# Side-chain edits in a minibinder against a Streptomyces CSD domain-containing protein

The site on this Streptomyces CSD domain-containing protein poses a mixed chemical problem. Its strands and loops expose aromatic and aliphatic side chains beside charges of both signs and open backbone groups, so a binder must cover nonpolar surface while satisfying the polar atoms around it.

The target sequence, which may be one domain of the protein, is: MRNSLRAGRVILFDAAKGVGFISPYGGDEDVPFQAQAIQFVDVLAEGQSVIYAIERADAGVRAVEVRPA

The starting design, a 93-residue minibinder, is: HQRLILRPGELQAYLEESREILEEYEELLEEEEEHPESERQEEILAELRSLIDQGEEALENEDIQAYGDAMEEYLESNAEFLRVVEEERRARQ

Folding the sequences together gives this model.
């Protein structure tokens, strides 16, 4: 697996605010993502399995390149 | 049941990225030490490749229904595969 490639399940997506959270498979802390990070679909439903990458920023980590898996 | 509603014009791109990701996992599992689930994981990877091939054939035939059927089945199988693989990798680290 690429160091940046991760898999998990969307546990929340607030389309009005454009933010969501992913629960990583394997039991890590939930990872926030923004709507701008979503690929291939306009919205992600709660429960959707996704593949994503981790981006480290000053405020912490976030998911980017989030796509249906 | 996961629904797959792709943006118009992104069917081919989603297929291509799905194949690239599958190839990444194929390489990952080839490089890892053999473990109890290796044979089963290789069988699931072959199934996923077949579903991606079916999606590709469906696009060549302009059969959007067949594409959707194949890729939704791919989505379901891939989600379970990813969950199992990631959980096992974490347990070994």

All structures and binding effects described here are computed predictions, and none has been measured. Each mutant is made from, and compared with, the best design so far, called the parent. Edits always refer to the binder.

## Ala79Leu

Predicted binding after Ala79Leu falls far below that of the parent. Ala79, in binder helix 3, only grazes target Tyr25, Ser49 and Ala69, whereas leucine rests against Tyr25 and Ala69. The added contact brings no benefit, possibly because the larger side chain keeps the helix from seating closely.

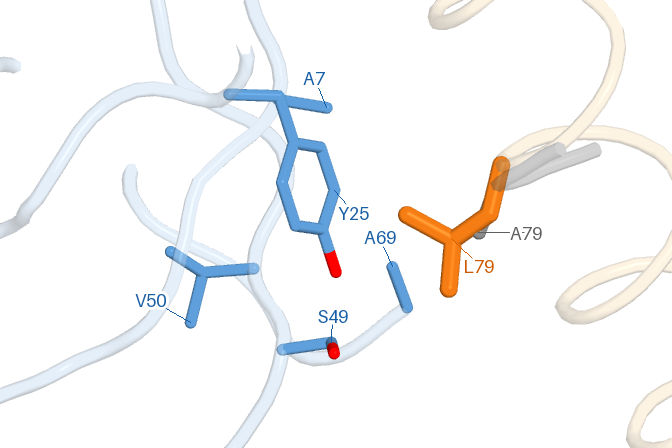
Ala79Leu near target Tyr25, Ser49 and Ala69, with the parent laid onto the new pose, the old side chain gray, the new one orange and target residues blue. Throughout, dashed lines are the polar contacts of just the one model drawn; the description keeps to bonds found in a majority of the models.

## Tyr14Ile, Glu17Trp and Arg83Leu

Together, Tyr14Ile, Glu17Trp and Arg83Leu leave a much weaker predicted binder. In the parent's helix 1, Tyr14 and Glu17 lie against target Phe40 and Arg67, and the tyrosine hydrogen-bonds to target Arg67 and the Pro68 backbone. Binder Arg83, in helix 3, contacts target Tyr25. The mutant cannot be placed reliably on the target. Isoleucine lacks the tyrosine's ring and hydroxyl, a plausible cost, but the edits cannot be separated.

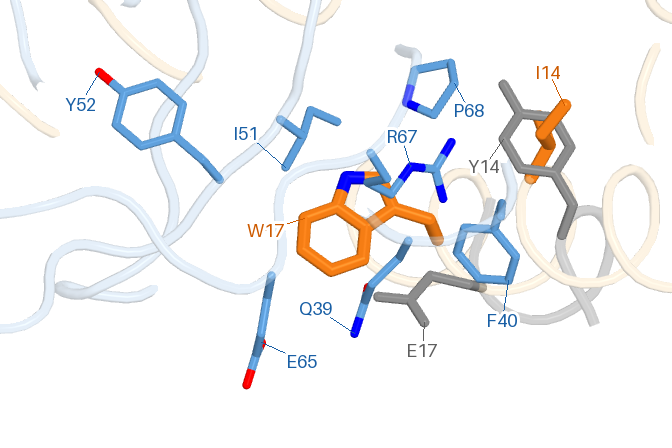
Tyr14Ile and Glu17Trp laid onto the parent's pose, near target Phe40, Arg67 and Pro68.

## Leu82His

For this binder, Leu82His is predicted to hinder binding severely. Leu82, in binder helix 3, sits on a nonpolar patch formed by target Ala7, Tyr25 and Ile51, and no dependable binding arrangement emerges with histidine. A flat, polar imidazole probably suits this patch less well than an aliphatic side chain.

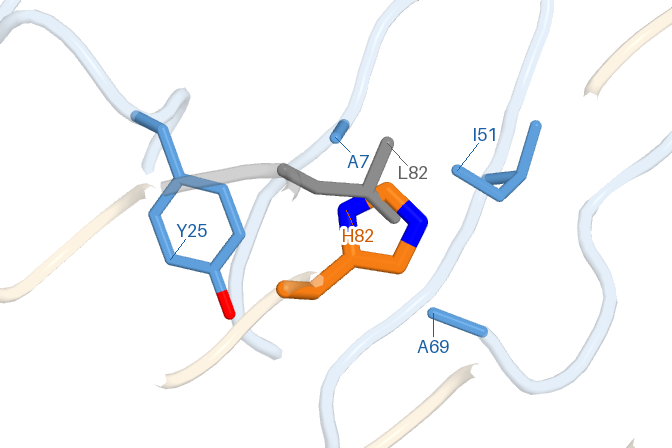
Leu82His with target Ala7, Tyr25, Ile51 and Ala69.

## Arg7Ser

Modelled binding moves downward after Arg7Ser. Arg7, in the binder's N-terminal loop, lies along target Phe40 and Val41, hydrogen-bonds to their backbone and forms a salt bridge with target Asp42. Serine holds no lasting contact. Binder Glu10 also loses target Phe40, and binder Leu75 loses target Pro68, suggesting that the arginine helps position the wider interface.

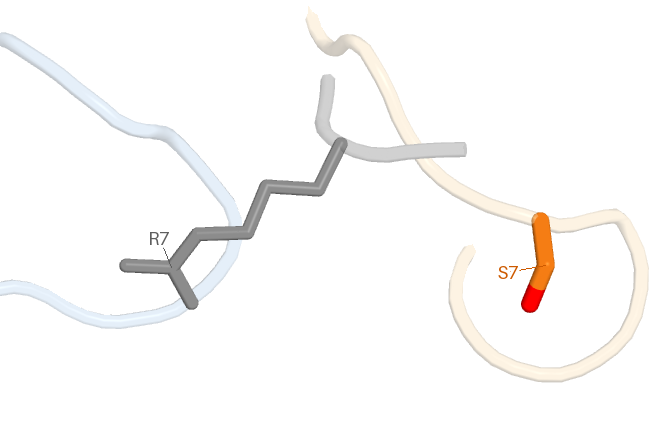
Arg7Ser with the parent laid onto the new pose and no target residue close enough to draw.

## Arg7Asp, Ile21Val and Glu86Gln

The combination of Arg7Asp, Ile21Val and Glu86Gln yields a far weaker binder in the model. In the parent, loop residue Arg7 pairs with target Asp42, Ile21 in helix 1 contacts target Ile51 and Arg67, and Glu86 in helix 3 touches target Tyr25. The mutant's pose is too uncertain to assign contacts. Charge repulsion in the loop and reduced packing by valine are both possible causes.

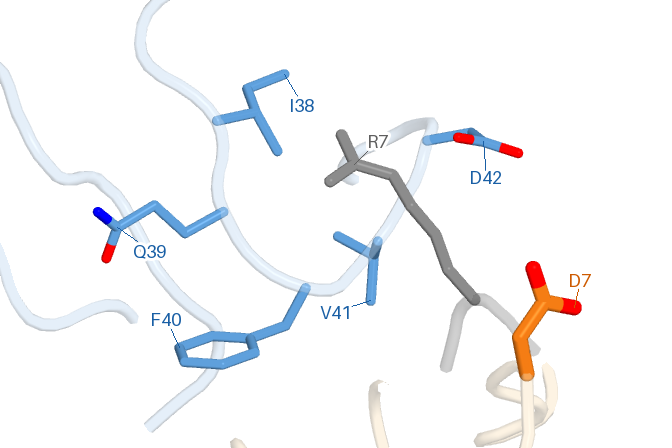
Arg7Asp laid onto the parent's pose, beside target Phe40, Val41 and Asp42.

## Gly68Thr

Gly68Thr is predicted to help binding, and this mutant becomes the parent. Neither glycine nor threonine at this helix 3 position makes steady contact with the target, so direct contacts do not explain the gain. Replacing a flexible glycine may steady the helix or improve packing within the binder.

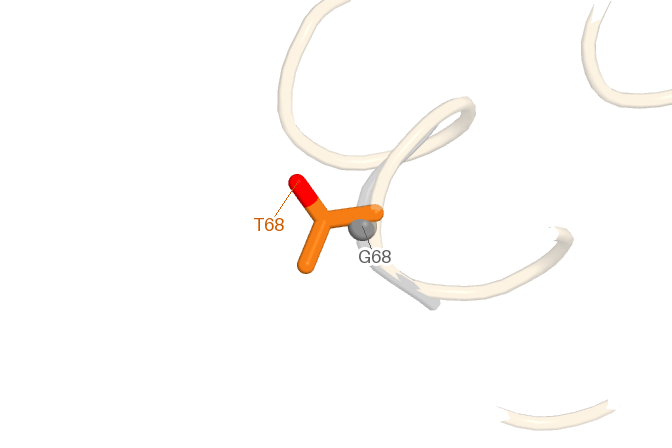
Gly68Thr, with no target residue near enough to show.

## Gln2Ser, Tyr14Lys and Ser18Asp

After Gln2Ser, Tyr14Lys and Ser18Asp, computed binding drops relative to the new parent. In that parent, loop residue Gln2 hydrogen-bonds to target Gln48 and Ser49, contacts that serine does not keep. Binder Lys14 retains the tyrosine's contacts with target Phe40 and Pro68 but not Arg67, and binder Asp18 loses the serine's hydrogen bond to that arginine. Poorer engagement of target Arg67 may contribute, although no edit is isolated.

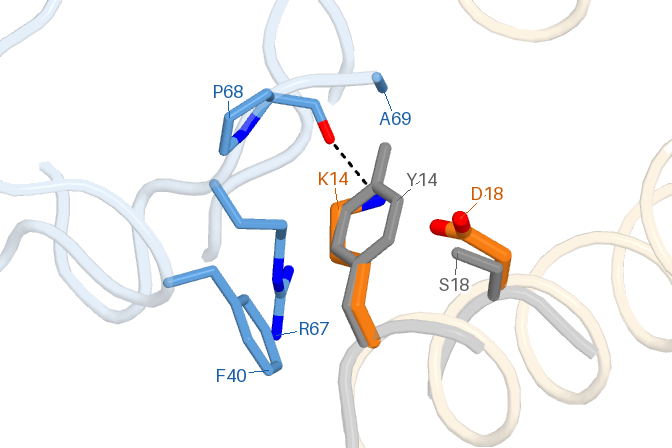
Tyr14Lys and Ser18Asp with target Phe40, Arg67, Pro68 and Ala69.

## Glu24Val

Glu24Val leaves the design a much weaker predicted binder. Glu24, in binder helix 1, only brushes target Arg2 and Leu5 in this parent, and valine has no steady partner. Such light contacts do not explain so large a decline. The binder may shift as a whole: its N-terminal loop loses packing against target Gln48, Pro68 and Asp42, even as its Glu17 gains a salt bridge with target Arg67.

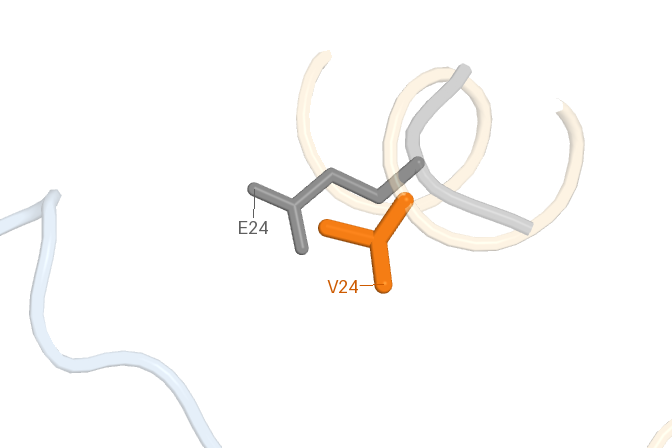
Glu24Val with the parent laid onto the new pose and no target residue within drawing range.

## Gln2Phe, Glu17Ser and Ser77Thr

In the model, Gln2Phe, Glu17Ser and Ser77Thr together help binding, and all three are carried forward. Binder Phe2 trades the glutamine's hydrogen bonds for packing across target Ala45, Gly47 and Gln48, where small side chains plausibly leave room for a ring. Binder Ser17 keeps contact with target Phe40 and adds a hydrogen bond to target Arg67. Position 77, in helix 3, has no steady target contact before or after.

Elsewhere, binder Arg7 gains a hydrogen bond to the target Ile38 backbone, and binder Ala13 and Glu24 settle against target Phe40 and Leu5, respectively. The gain belongs to the set of edits.

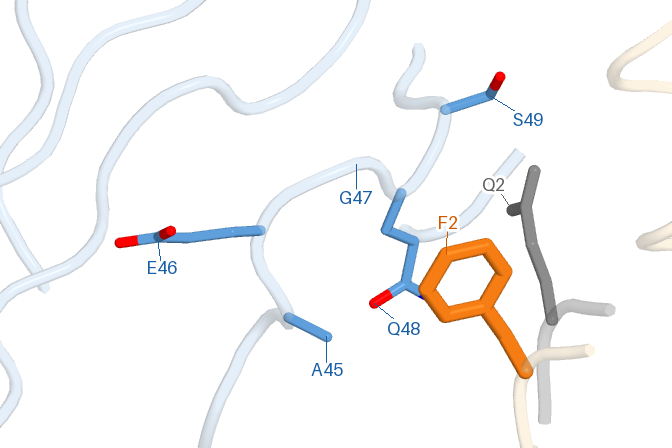
Gln2Phe with target Ala45, Gly47, Gln48 and Ser49.

## Gln12Glu, Ser17Asp and Glu24Val

Predicted binding moves sharply downward after Gln12Glu, Ser17Asp and Glu24Val, all in helix 1. Binder position 12 stays out of contact, and Asp17 converts the hydrogen bond with target Arg67 into a salt bridge. Binder Val24 only skims target Arg2 and Leu5, where glutamate rests on Leu5, and the binder's N-terminal loop again loses packing. Glu24Val is a likely contributor, given its effect alone in the previous parent.

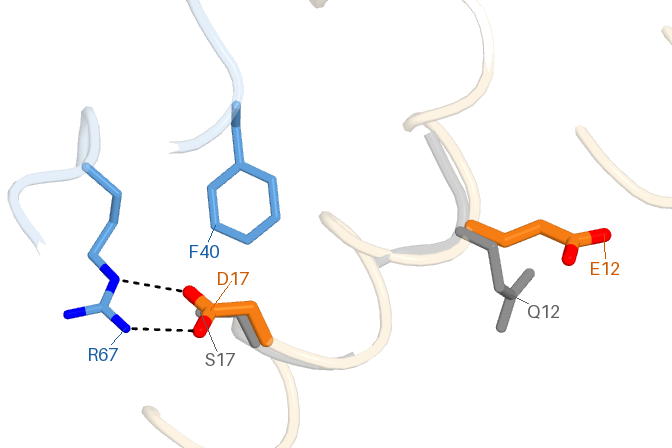
Ser17Asp and Gln12Glu with target Phe40 and Arg67.

## Tyr14Ala, Tyr74Leu and Leu75Val

Tyr14Ala, Tyr74Leu and Leu75Val produce a binder expected to be far weaker. Binder Ala14 still touches target Phe40 but gives up the tyrosine's packing and hydrogen bonds with target Arg67 and Pro68, and binder Ser18 also loses its bond to that arginine. In helix 3, position 74 remains marginal, and Val75 keeps the leucine's contacts with target Pro68 and Ala69. The contacts point toward position 14, but altered packing within the binder cannot be excluded.

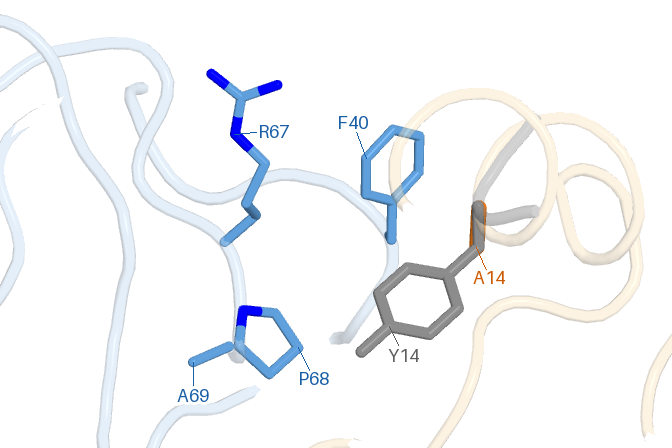
Tyr14Ala with target Phe40, Arg67, Pro68 and Ala69.

## Phe2His, Arg7Asp and Arg90Leu

Combined, Phe2His, Arg7Asp and Arg90Leu greatly hinder modelled binding. Of the phenylalanine's contacts, binder His2 retains only a glancing one with target Gln48. Binder Asp7 keeps the backbone hydrogen bond to target Phe40 but replaces the salt bridge to target Asp42 with a probably repulsive like charge. In helix 3, Leu90 stays against target Gly26 and loses the salt bridge to target Asp28. Each edit's share is unresolved.

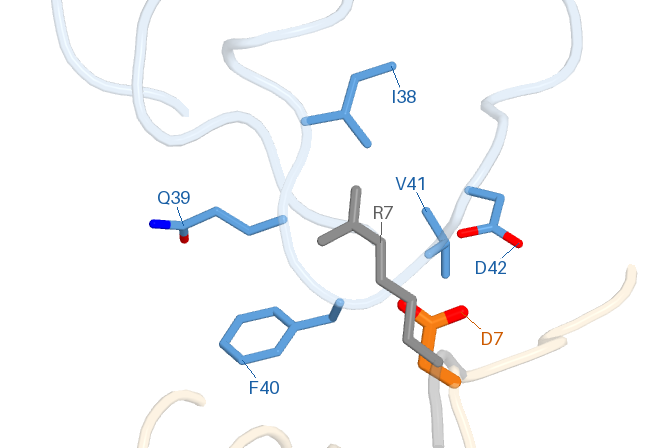
Arg7Asp beside the target segment from Ile38 to Asp42.

## Tyr67Phe

Computed binding declines after Tyr67Phe. Neither ring at this helix 3 position makes lasting target contact. Elsewhere, binder Glu10 gains a hydrogen bond to the target Phe40 backbone, while binder Arg7 loses packing against target Asp42. These changes offer no clear explanation, and the hydroxyl may matter within the binder's own fold.

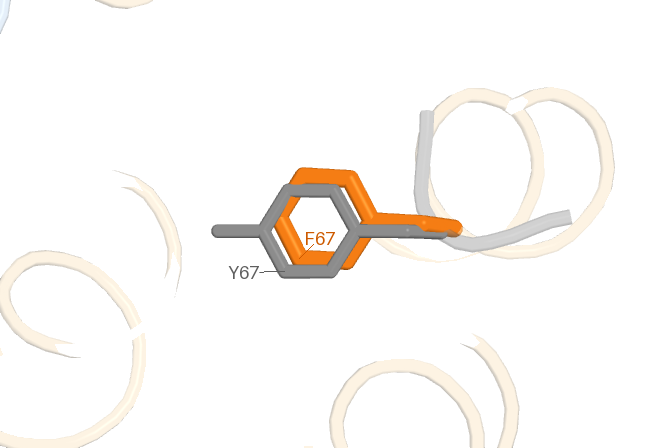
Tyr67Phe, with no target residue close enough to draw.

## Leu4Phe, Leu6Lys and Leu82Asp

Leu4Phe, Leu6Lys and Leu82Asp leave a far weaker binder by prediction. The parent's loop residues Leu4 and Leu6 cover target Pro68 and Phe40, respectively, and its Leu82 covers target Ala7, Tyr25 and Ile51. No reliable pose is found for the mutant. A carboxylate on that nonpolar patch is probably costly, consistent with Leu82His, although the loop edits may also contribute.

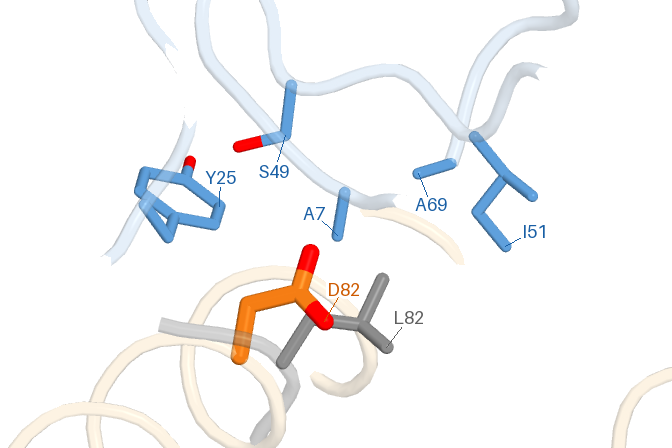
Leu82Asp laid onto the parent's pose, near target Ala7, Tyr25 and Ile51.

## Ala66Glu

For this binder, Ala66Glu is predicted to be roughly binding-neutral, and the parent is retained. Neither side chain at this helix 3 position engages the target, which probably explains why the added charge is tolerated.

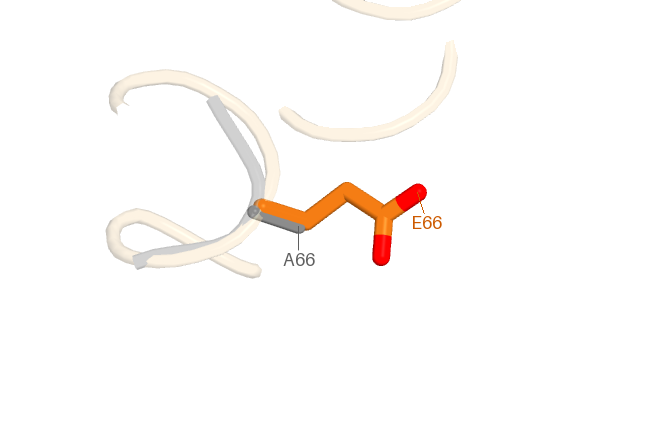
Ala66Glu, with no target residue near enough to show.

## Asn61Glu

Modelled binding moves neither appreciably up nor down after Asn61Glu, and the edit is not kept. This helix 2 position has no steady target contact with either residue. Binder Glu24 picks up a contact with target Met1, without evident benefit.

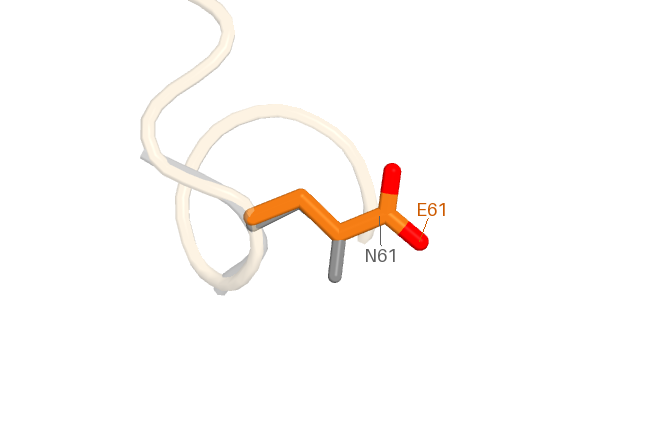
Asn61Glu, with no target residue within drawing range.

## Phe2Tyr, Leu6Lys and Ile21Glu

Phe2Tyr, Leu6Lys and Ile21Glu make the design a much weaker predicted binder. Binder Tyr2 keeps target Gln48 but loses Ala45 and Gly47. Binder Lys6 leaves target Phe40 for a salt bridge with Asp42, and binder Glu21 pairs with target Arg67 while still lying on target Leu5 and Ile51. The binder's Leu4 and Arg7 also lose contacts. The new ion pairs apparently fail to offset lost packing and a charge placed on nonpolar surface.

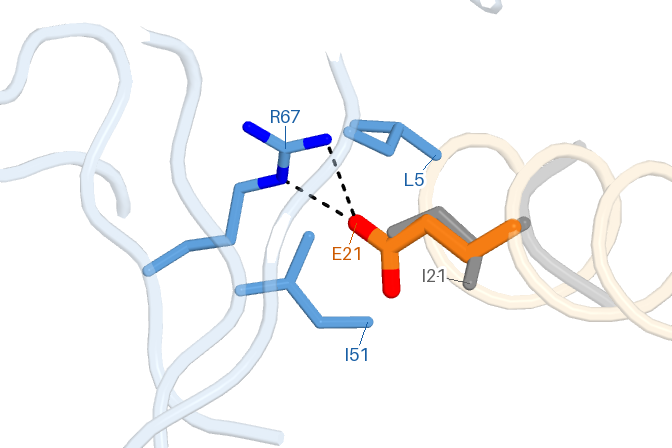
Ile21Glu with target Leu5, Ile51 and Arg67.

## Arg90Val

Arg90Val is essentially neutral for computed binding and is not carried forward. Near the end of helix 3, valine preserves the arginine's contact with target Gly26 but loses the salt bridge with target Asp28, and binder Glu86 comes away from target Tyr25. These peripheral interactions appear dispensable, perhaps because they are exposed to water.

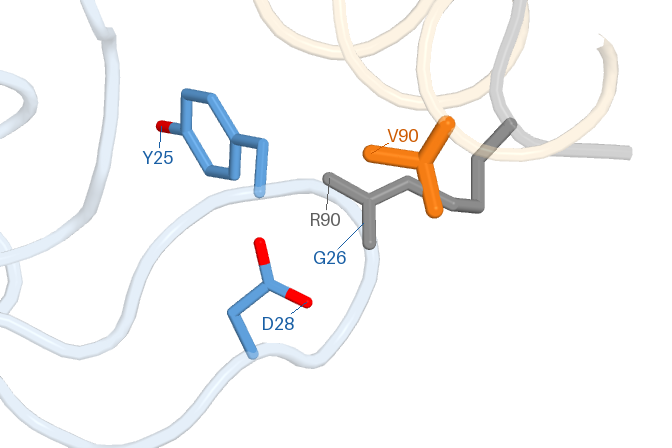
Arg90Val with target Tyr25, Gly26 and Asp28.

## Final design

The best design overall carries Gln2Phe, Glu17Ser, Gly68Thr and Ser77Thr. It is predicted to bind far better than the starting design, and its interface is modelled with confidence.

Its sequence is: HFRLILRPGELQAYLESSREILEEYEELLEEEEEHPESERQEEILAELRSLIDQGEEALENEDIQAYTDAMEEYLETNAEFLRVVEEERRARQ

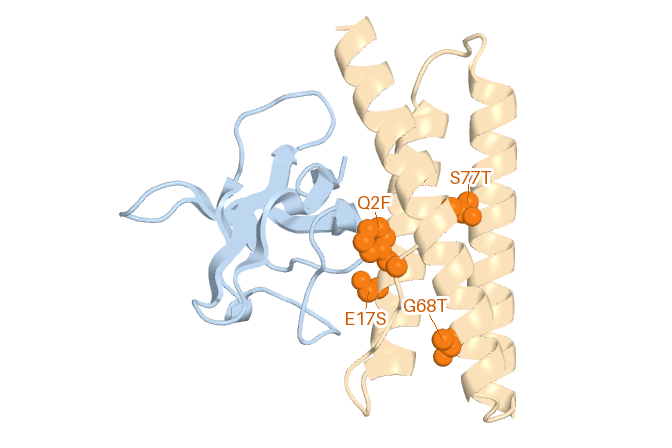
The whole final complex, with the target pale blue, the binder pale orange and side chains that differ from the start as orange spheres.

## What this target wants from a binder

The predictions favor aliphatic cover for the target's nonpolar surface: binder Leu82 on target Ala7, Tyr25 and Ile51, with a small residue at nearby binder position 79. They also favor arginine at binder position 7, which engages the target's backbone around Phe40 and pairs with target Asp42. Single edits support these choices, as well as binder Glu24, Tyr67 and Thr68, whose effects direct contacts do not explain.

Combined edits give less certain support elsewhere. They favor binder Tyr14, which spans target Phe40, Arg67 and Pro68, with serines at binder positions 17 and 18 hydrogen-bonding to that arginine. They also favor nonpolar side chains at binder Phe2, Leu4, Leu6 and Ile21.

In the binder, the predictions argue against polar residues at position 82, leucine-sized bulk at 79, serine or aspartate at 7, and valine at 24. They give no support to trading nonpolar packing for extra salt bridges, while positions 61, 66 and 90 tolerate the single edits tried.